Target, a NERD domain-containing protein from Paenibacillaceae: MERLADWLKRELKLDTVRFVERQTHGHLLRGNVQGRDIDLLVISSGHVWVKHPAARSWSTTGIYVPERVGF

Starting design, an 85-residue minibinder: MPLLTSEDFKELLKLIEEASETNSPELWRQVLDRVREFRKLLARGEIAEELDEEKRADFRRVLREAEKKAKEARIVMVHAYALKQ

The site ran from the end of a target helix (E11, L12) across strand residues (V33, R36, I38, V50, K51) to loops carrying H52 and T60 through Y64. The binder met it mainly with helix 3, assisted by helix 2. All structures and outcomes here were computed rather than measured, and real binding may differ. Mutations always refer to the binder.

The first variant was I75→F + Y81→M, in helix 3, where I75 lay against target L12 and K13, and Y81 against target V50 and K51. Versus the starting design, it was predicted to bind far more weakly and could not be placed reliably. Crowding at 75 or loss of the ring at 81 could have been responsible. The starting sequence remained the working design.

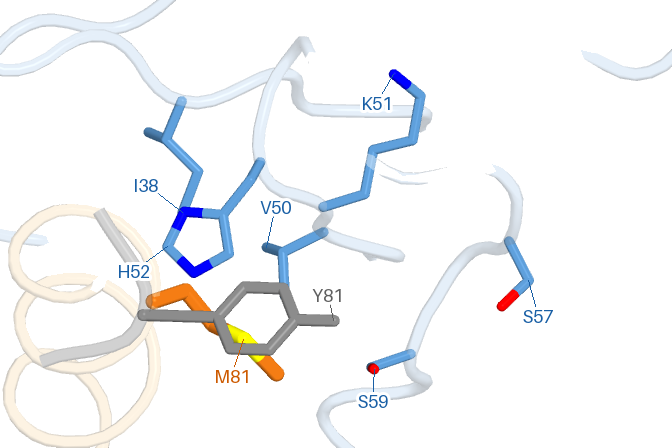
Y81→M near target V50, K51 and H52, with the old side chain gray, the new one orange and target residues blue. The close-ups each come from a single predicted structure, whose polar contacts are dashed; the description keeps to bonds found in a majority of the models.

L32→R + K84→Q changed a helix 2 leucine resting on target G62 and a helix 3 lysine grazing target H52. Benchmarked against the working design, it ranked far lower for predicted binding. No dependable complex emerged. A charged group may have fitted poorly against the glycine backbone, though the mutations were not separated.

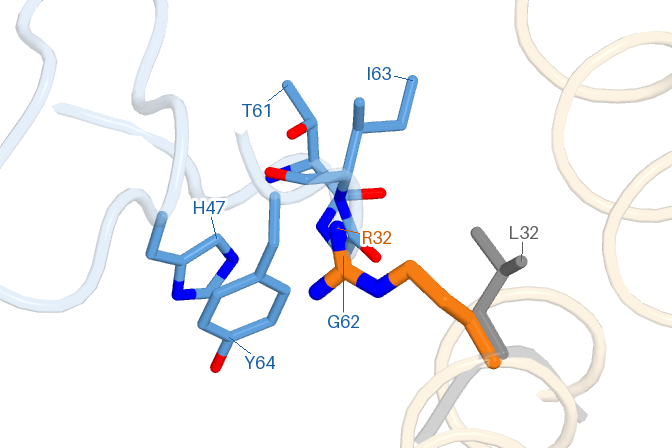
L32→R, overlaid on the earlier design's pose, near target T61, G62 and I63.

R29→T shortened a helix 2 arginine that only brushed target T60, T61 and G62. On this prediction, binding would be much weaker. The binder's placement became uncertain, and such slight contacts did not explain so large a loss.

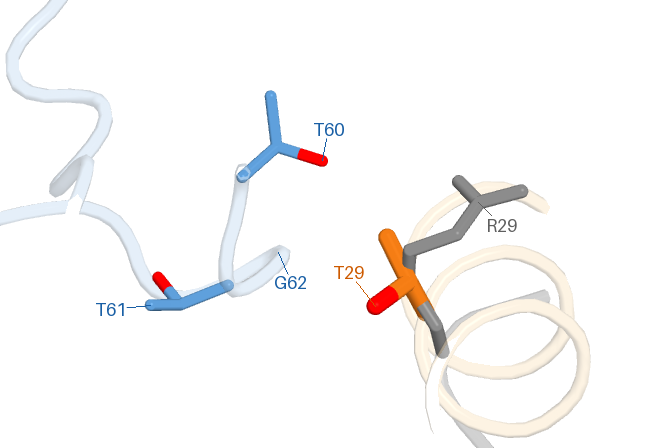
R29→T beside target T60, T61 and G62.

A82→I enlarged a helix 3 alanine that sat on target I38. In the model, the target was engaged about as well as by the working design, and the mutation was not kept. The isoleucine reached target V33 and R36 as well as I38, while binder V78 shifted from target V50 to T61. There was apparently room here, but little reward for filling it.

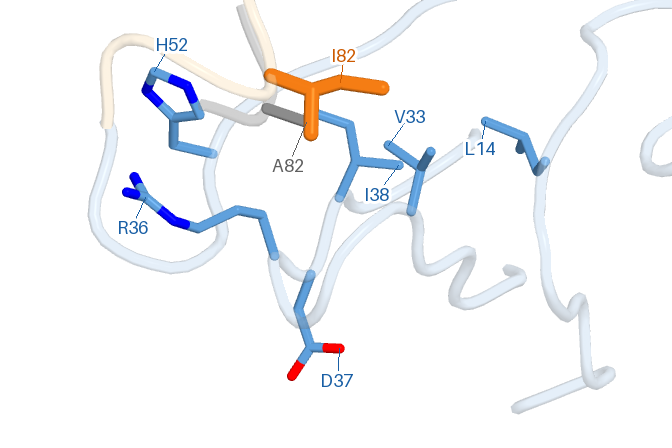
A82→I among target V33, R36 and I38.

R74→K replaced the helix 3 arginine that hydrogen-bonded to the backbone of target T60 and T61 and leaned on T61. Predicted affinity fell, and the docking was unreliable. Since lysine preserved the charge, the loop probably needed arginine's reach and its broad, flat array of hydrogen-bond donors.

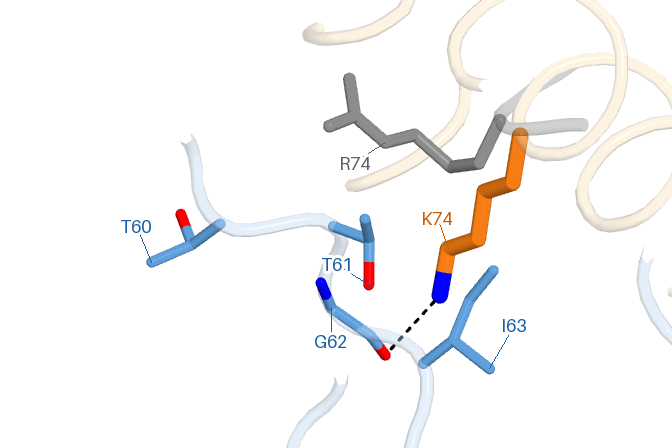
R74→K at target T60, T61, G62 and I63.

R29→Q + I75→T altered both the light touch on target T60 through G62 and the packing against target L12 and K13. Per the model, binding moved sharply downward, leaving no trustworthy arrangement to inspect. Losing the arginine or making position 75 more polar could each have contributed.

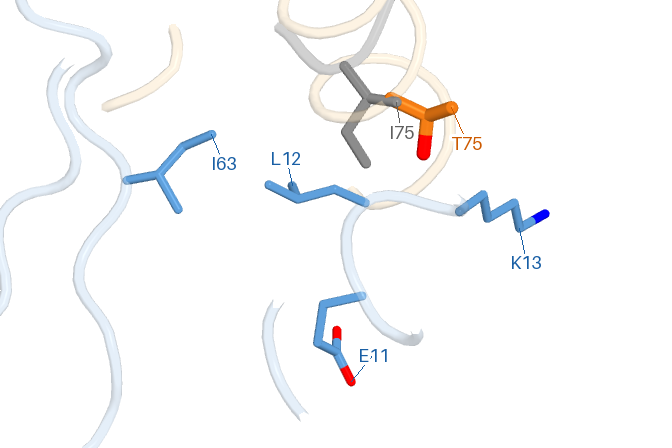
I75→T near target E11, L12, K13 and I63.

K71→A + A82→S removed a helix 3 lysine salt-bridged to target E11 and added a hydroxyl where alanine met target I38. This variant was expected to bind much more weakly than the working design. Its position was unresolved; both the missing charge pair and a polar group on a greasy surface were plausible costs.

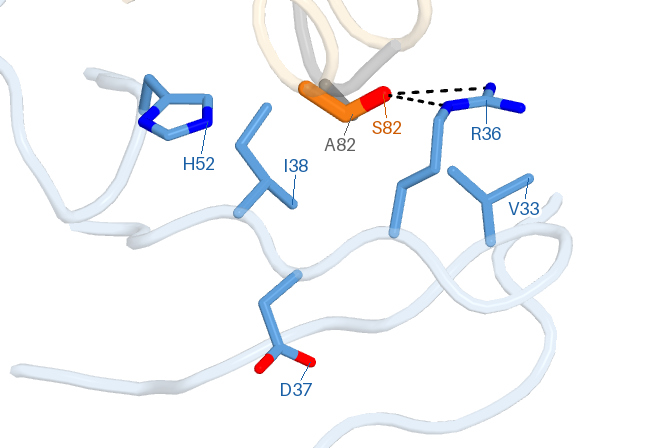
A82→S near target V33, R36 and I38.

R29→Y + L32→A put a ring where arginine had skimmed target T60 through G62 and trimmed the leucine on target G62. Set against the working design, it ranked lower for computed binding. Without a credible complex, it was unclear whether lost leucine packing or the change at 29 mattered more.

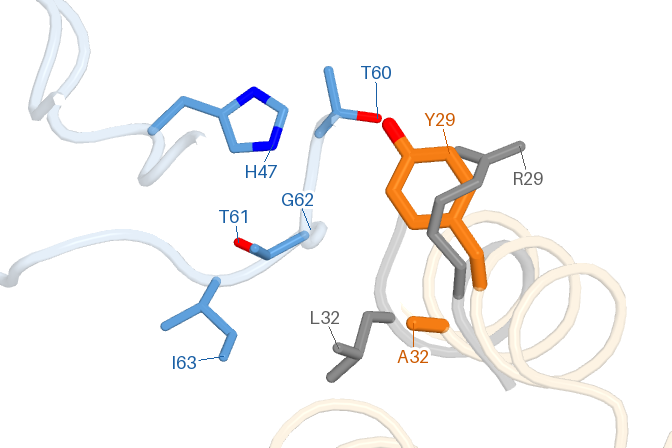
R29→Y + L32→A beside target T60, T61, G62 and I63.

L83→E put an acid in place of the helix 3 leucine lying against target R36. On this prediction, binding would be essentially no different, and the working design stood. The glutamate made a backbone hydrogen bond to target H52, with no salt bridge to the arginine. Binder A82 moved from target I38 to R36, and binder Y81 picked up target S59, so gains and losses may have cancelled.

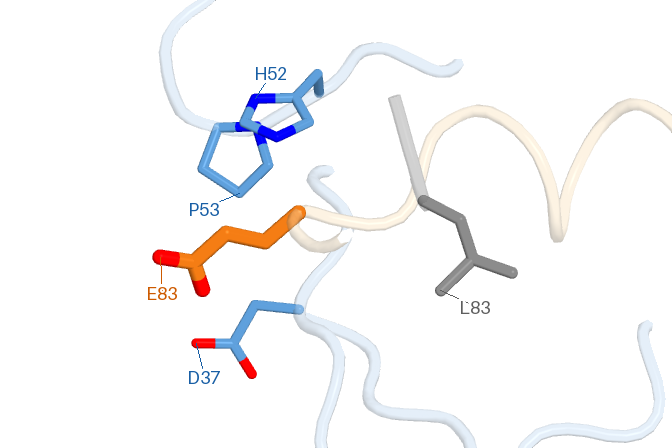
L83→E near target D37, H52 and P53, with the old binder overlaid on the new pose.

R74→K + A82→M changed the arginine bonded to target T60 and T61 and the alanine on target I38. With both in place, the modelled target was engaged less well, in no well-defined orientation. The loss resembled that of R74→K alone, suggesting that methionine offered no rescue.

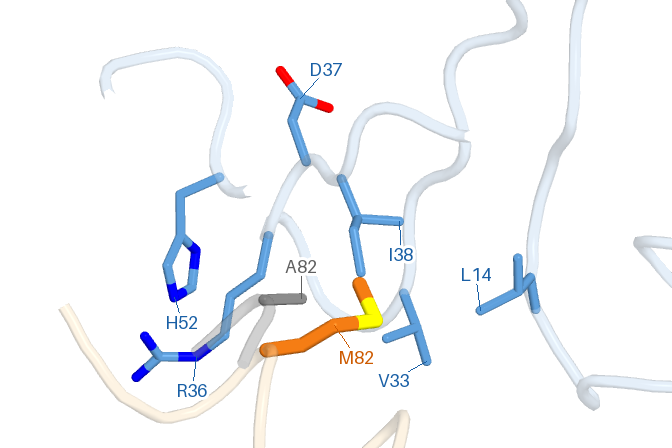
A82→M among target L14, V33, R36 and I38.

V78→S swapped the helix 3 valine touching target V50 for a small polar residue. Computed affinity dropped steeply, and the binder found no convincing seat. Serine probably left a nonpolar patch poorly covered while burying a hydroxyl that preferred water.

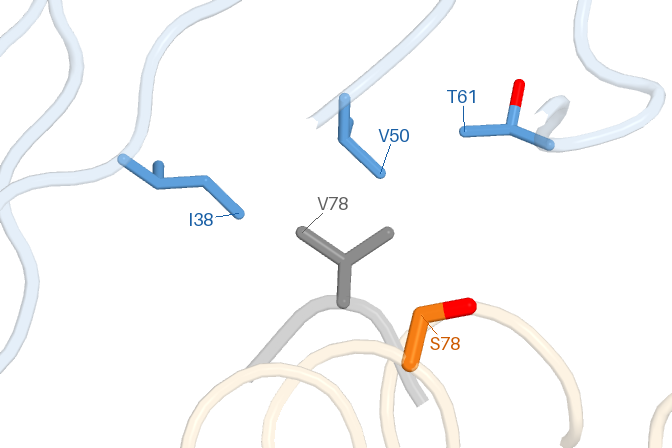
V78→S, overlaid on the earlier design's pose, near target I38, V50 and T61.

K71→F + Y81→M replaced the partner of target E11 and the tyrosine on target V50 and K51. Per the model, binding moved downward, and the new contacts could not be trusted. Phenylalanine offered no charge and methionine no flat ring, so either may have cost something.

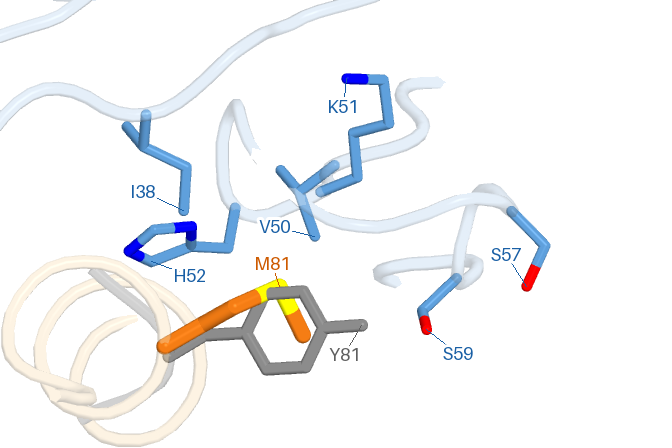
Y81→M near target V50, K51, H52 and S59.

R74→Y put an aromatic residue where arginine had held the backbone of target T60 and T61. Versus the working design, predicted binding was far weaker, with no settled geometry. As with lysine, the likely trouble was that tyrosine could not reproduce the guanidinium group's hydrogen bonding.

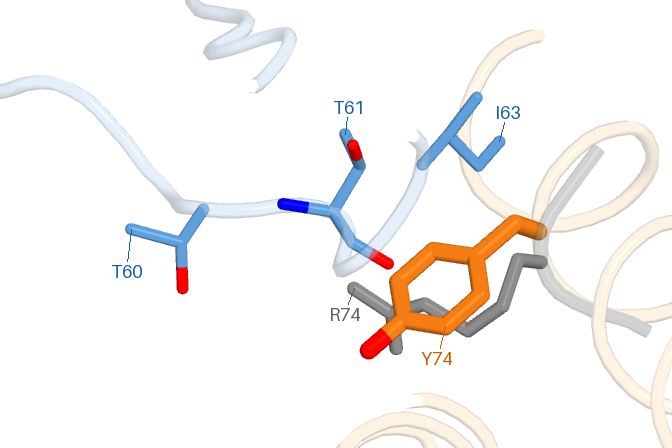
R74→Y beside target T60, T61 and I63.

D33→K reversed the charge of a helix 2 residue with no persistent target contact. Benchmarked against the working design, it ranked higher for predicted binding and was carried forward. The lysine made no lasting contact either, and binder V78 lost its packing on target V50. The contacts did not explain the gain; longer-range electrostatics was one possibility.

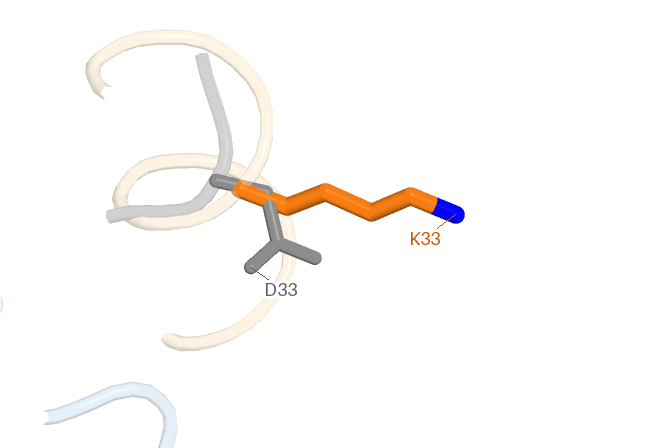
D33→K, with no target residue close enough to be drawn.

R36→H + A43→R changed helix 2 again: binder R36 had rested on target Y64, while A43 had no regular partner. On this prediction, binding would be much stronger, and the variant became the working design. The histidine stayed on target Y64, and the new arginine formed a salt bridge with target E67. Binder L32, K71 and R74 all closed onto target I63, although R74 stopped packing on target T61 and binder Y81 left target I38. The charge pair may have anchored helix 2 while the compact histidine let it settle, but neither mutation was tested alone.

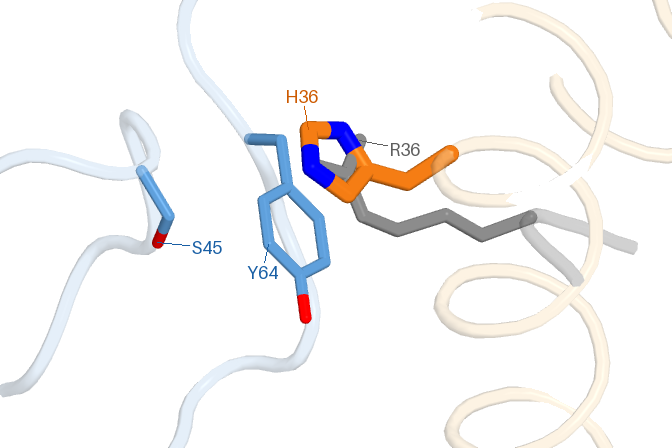
Binder R36→H near target S45 and Y64.

V78→M lengthened a valine that by now rested on target T61. In the model, the target was engaged far less well than by the new working design. Methionine reached target L12, I38 and V50, and some packing appeared elsewhere, but the bridge to target E67 broke and binder L32 and R74 left target I63. The extra bulk probably levered the binder away from more valuable contacts.

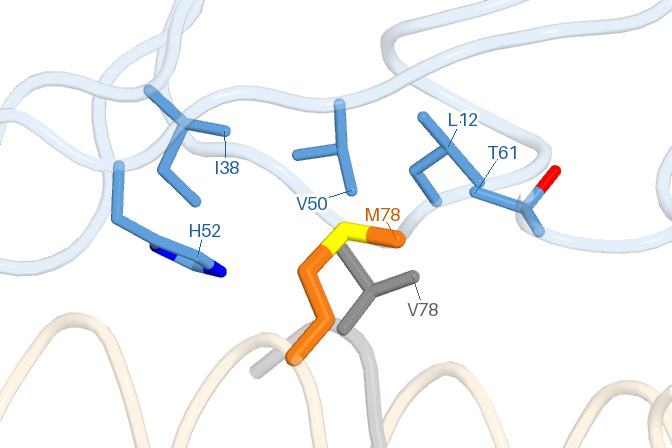
V78→M among target L12, I38, V50 and T61.

Q85→Y changed the binder's C-terminal loop residue, which lay against target H52. Expected affinity fell. Tyrosine kept that contact and added a backbone hydrogen bond to target R36, while binder Y81 regained target I38 but lost its backbone hydrogen bond to target H52. That exchange may have been unfavorable.

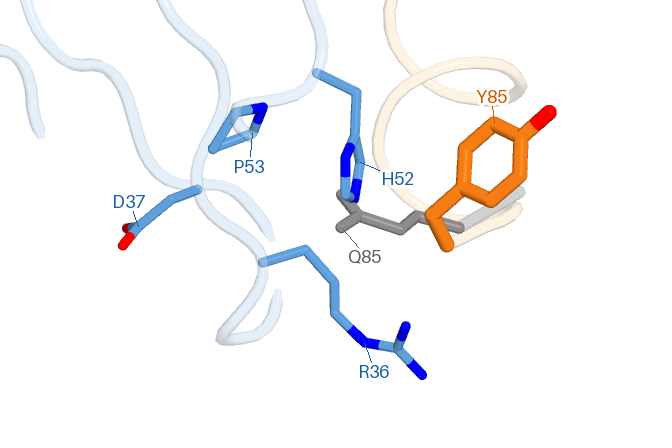
Q85→Y near target R36, D37, H52 and P53.

M1→G + I75→T altered the N-terminus, which had no stable hold on the target, and the isoleucine on target L12. Per the model, binding moved downward. Glycine remained unengaged and threonine still touched target L12, so the contacts gave no clear explanation. A smaller, more polar side chain may have covered the leucine less well.

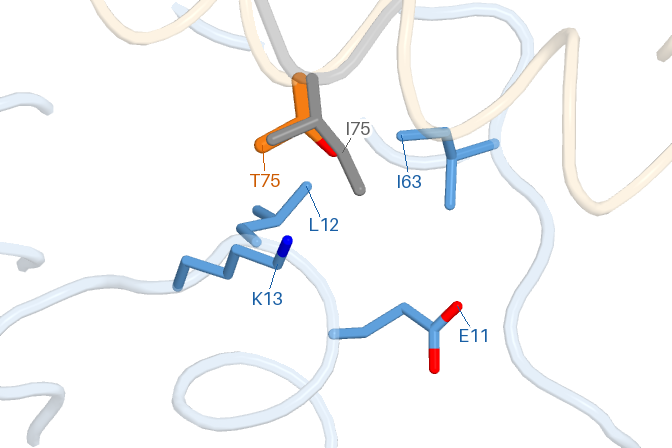
I75→T beside target E11, L12, K13 and I63.

I75→T + L83→F changed that same isoleucine on target L12 and a leucine that lay against target Q34 and R36, with a backbone hydrogen bond to the latter. This variant was predicted to bind far more weakly than the working design. Threonine touched target L12 and K13, while phenylalanine kept only the packing on target R36. Despite new contacts along helix 3, the bridge to target E67 disappeared and binder L32 and K71 left target I63. The ring may have shifted the binder, though its effect was not isolated.

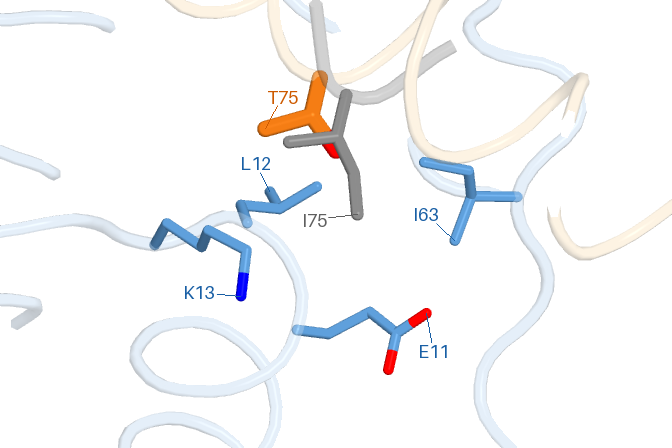
I75→T with target E11, L12, K13 and I63.

The best design overall carried D33→K + R36→H + A43→R. It had a confidently modelled interface and was predicted to bind far better than the start. Its sequence was: MPLLTSEDFKELLKLIEEASETNSPELWRQVLKRVHEFRKLLRRGEIAEELDEEKRADFRRVLREAEKKAKEARIVMVHAYALKQ

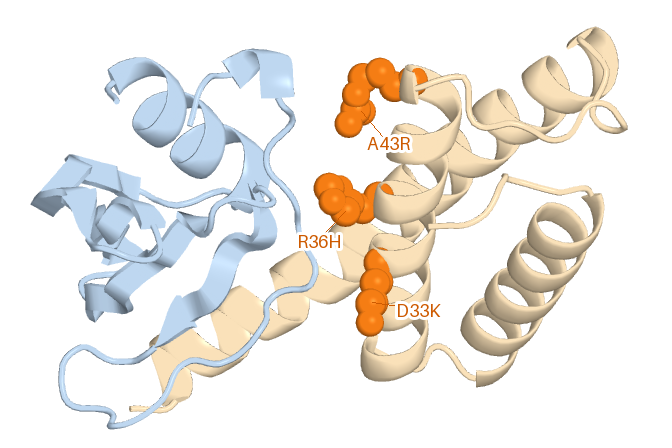
The whole final complex, with the target pale blue, the binder pale orange and side chains that differ from the start as orange spheres.

For this target, the predictions favored a binder whose helix 3 combined polar anchors with closely fitted packing. The clearest preferences were arginine at 74, for the backbone of target T60 and T61, and a compact nonpolar valine at 78. Contacts and paired mutations also supported lysine at 71 for target E11, isoleucine at 75 for target L12, and tyrosine at 81 for target V50 through H52. Binder H79 hydrogen-bonded to the backbone of target L12 and K13 but was never varied. On helix 2, the predictions favored retaining R29 and probably L32, placing lysine at 33, and pairing histidine at 36, on target Y64, with arginine at 43, opposite target E67.

The predictions tolerated A82→I and L83→E without rewarding them. They disfavored lysine or tyrosine at 74, serine or methionine at 78, threonine at 29, tyrosine at 85, and every combination that replaced I75. Added contacts did not compensate in variants that lost the salt bridge to target E67 and loosened the packing around target I63.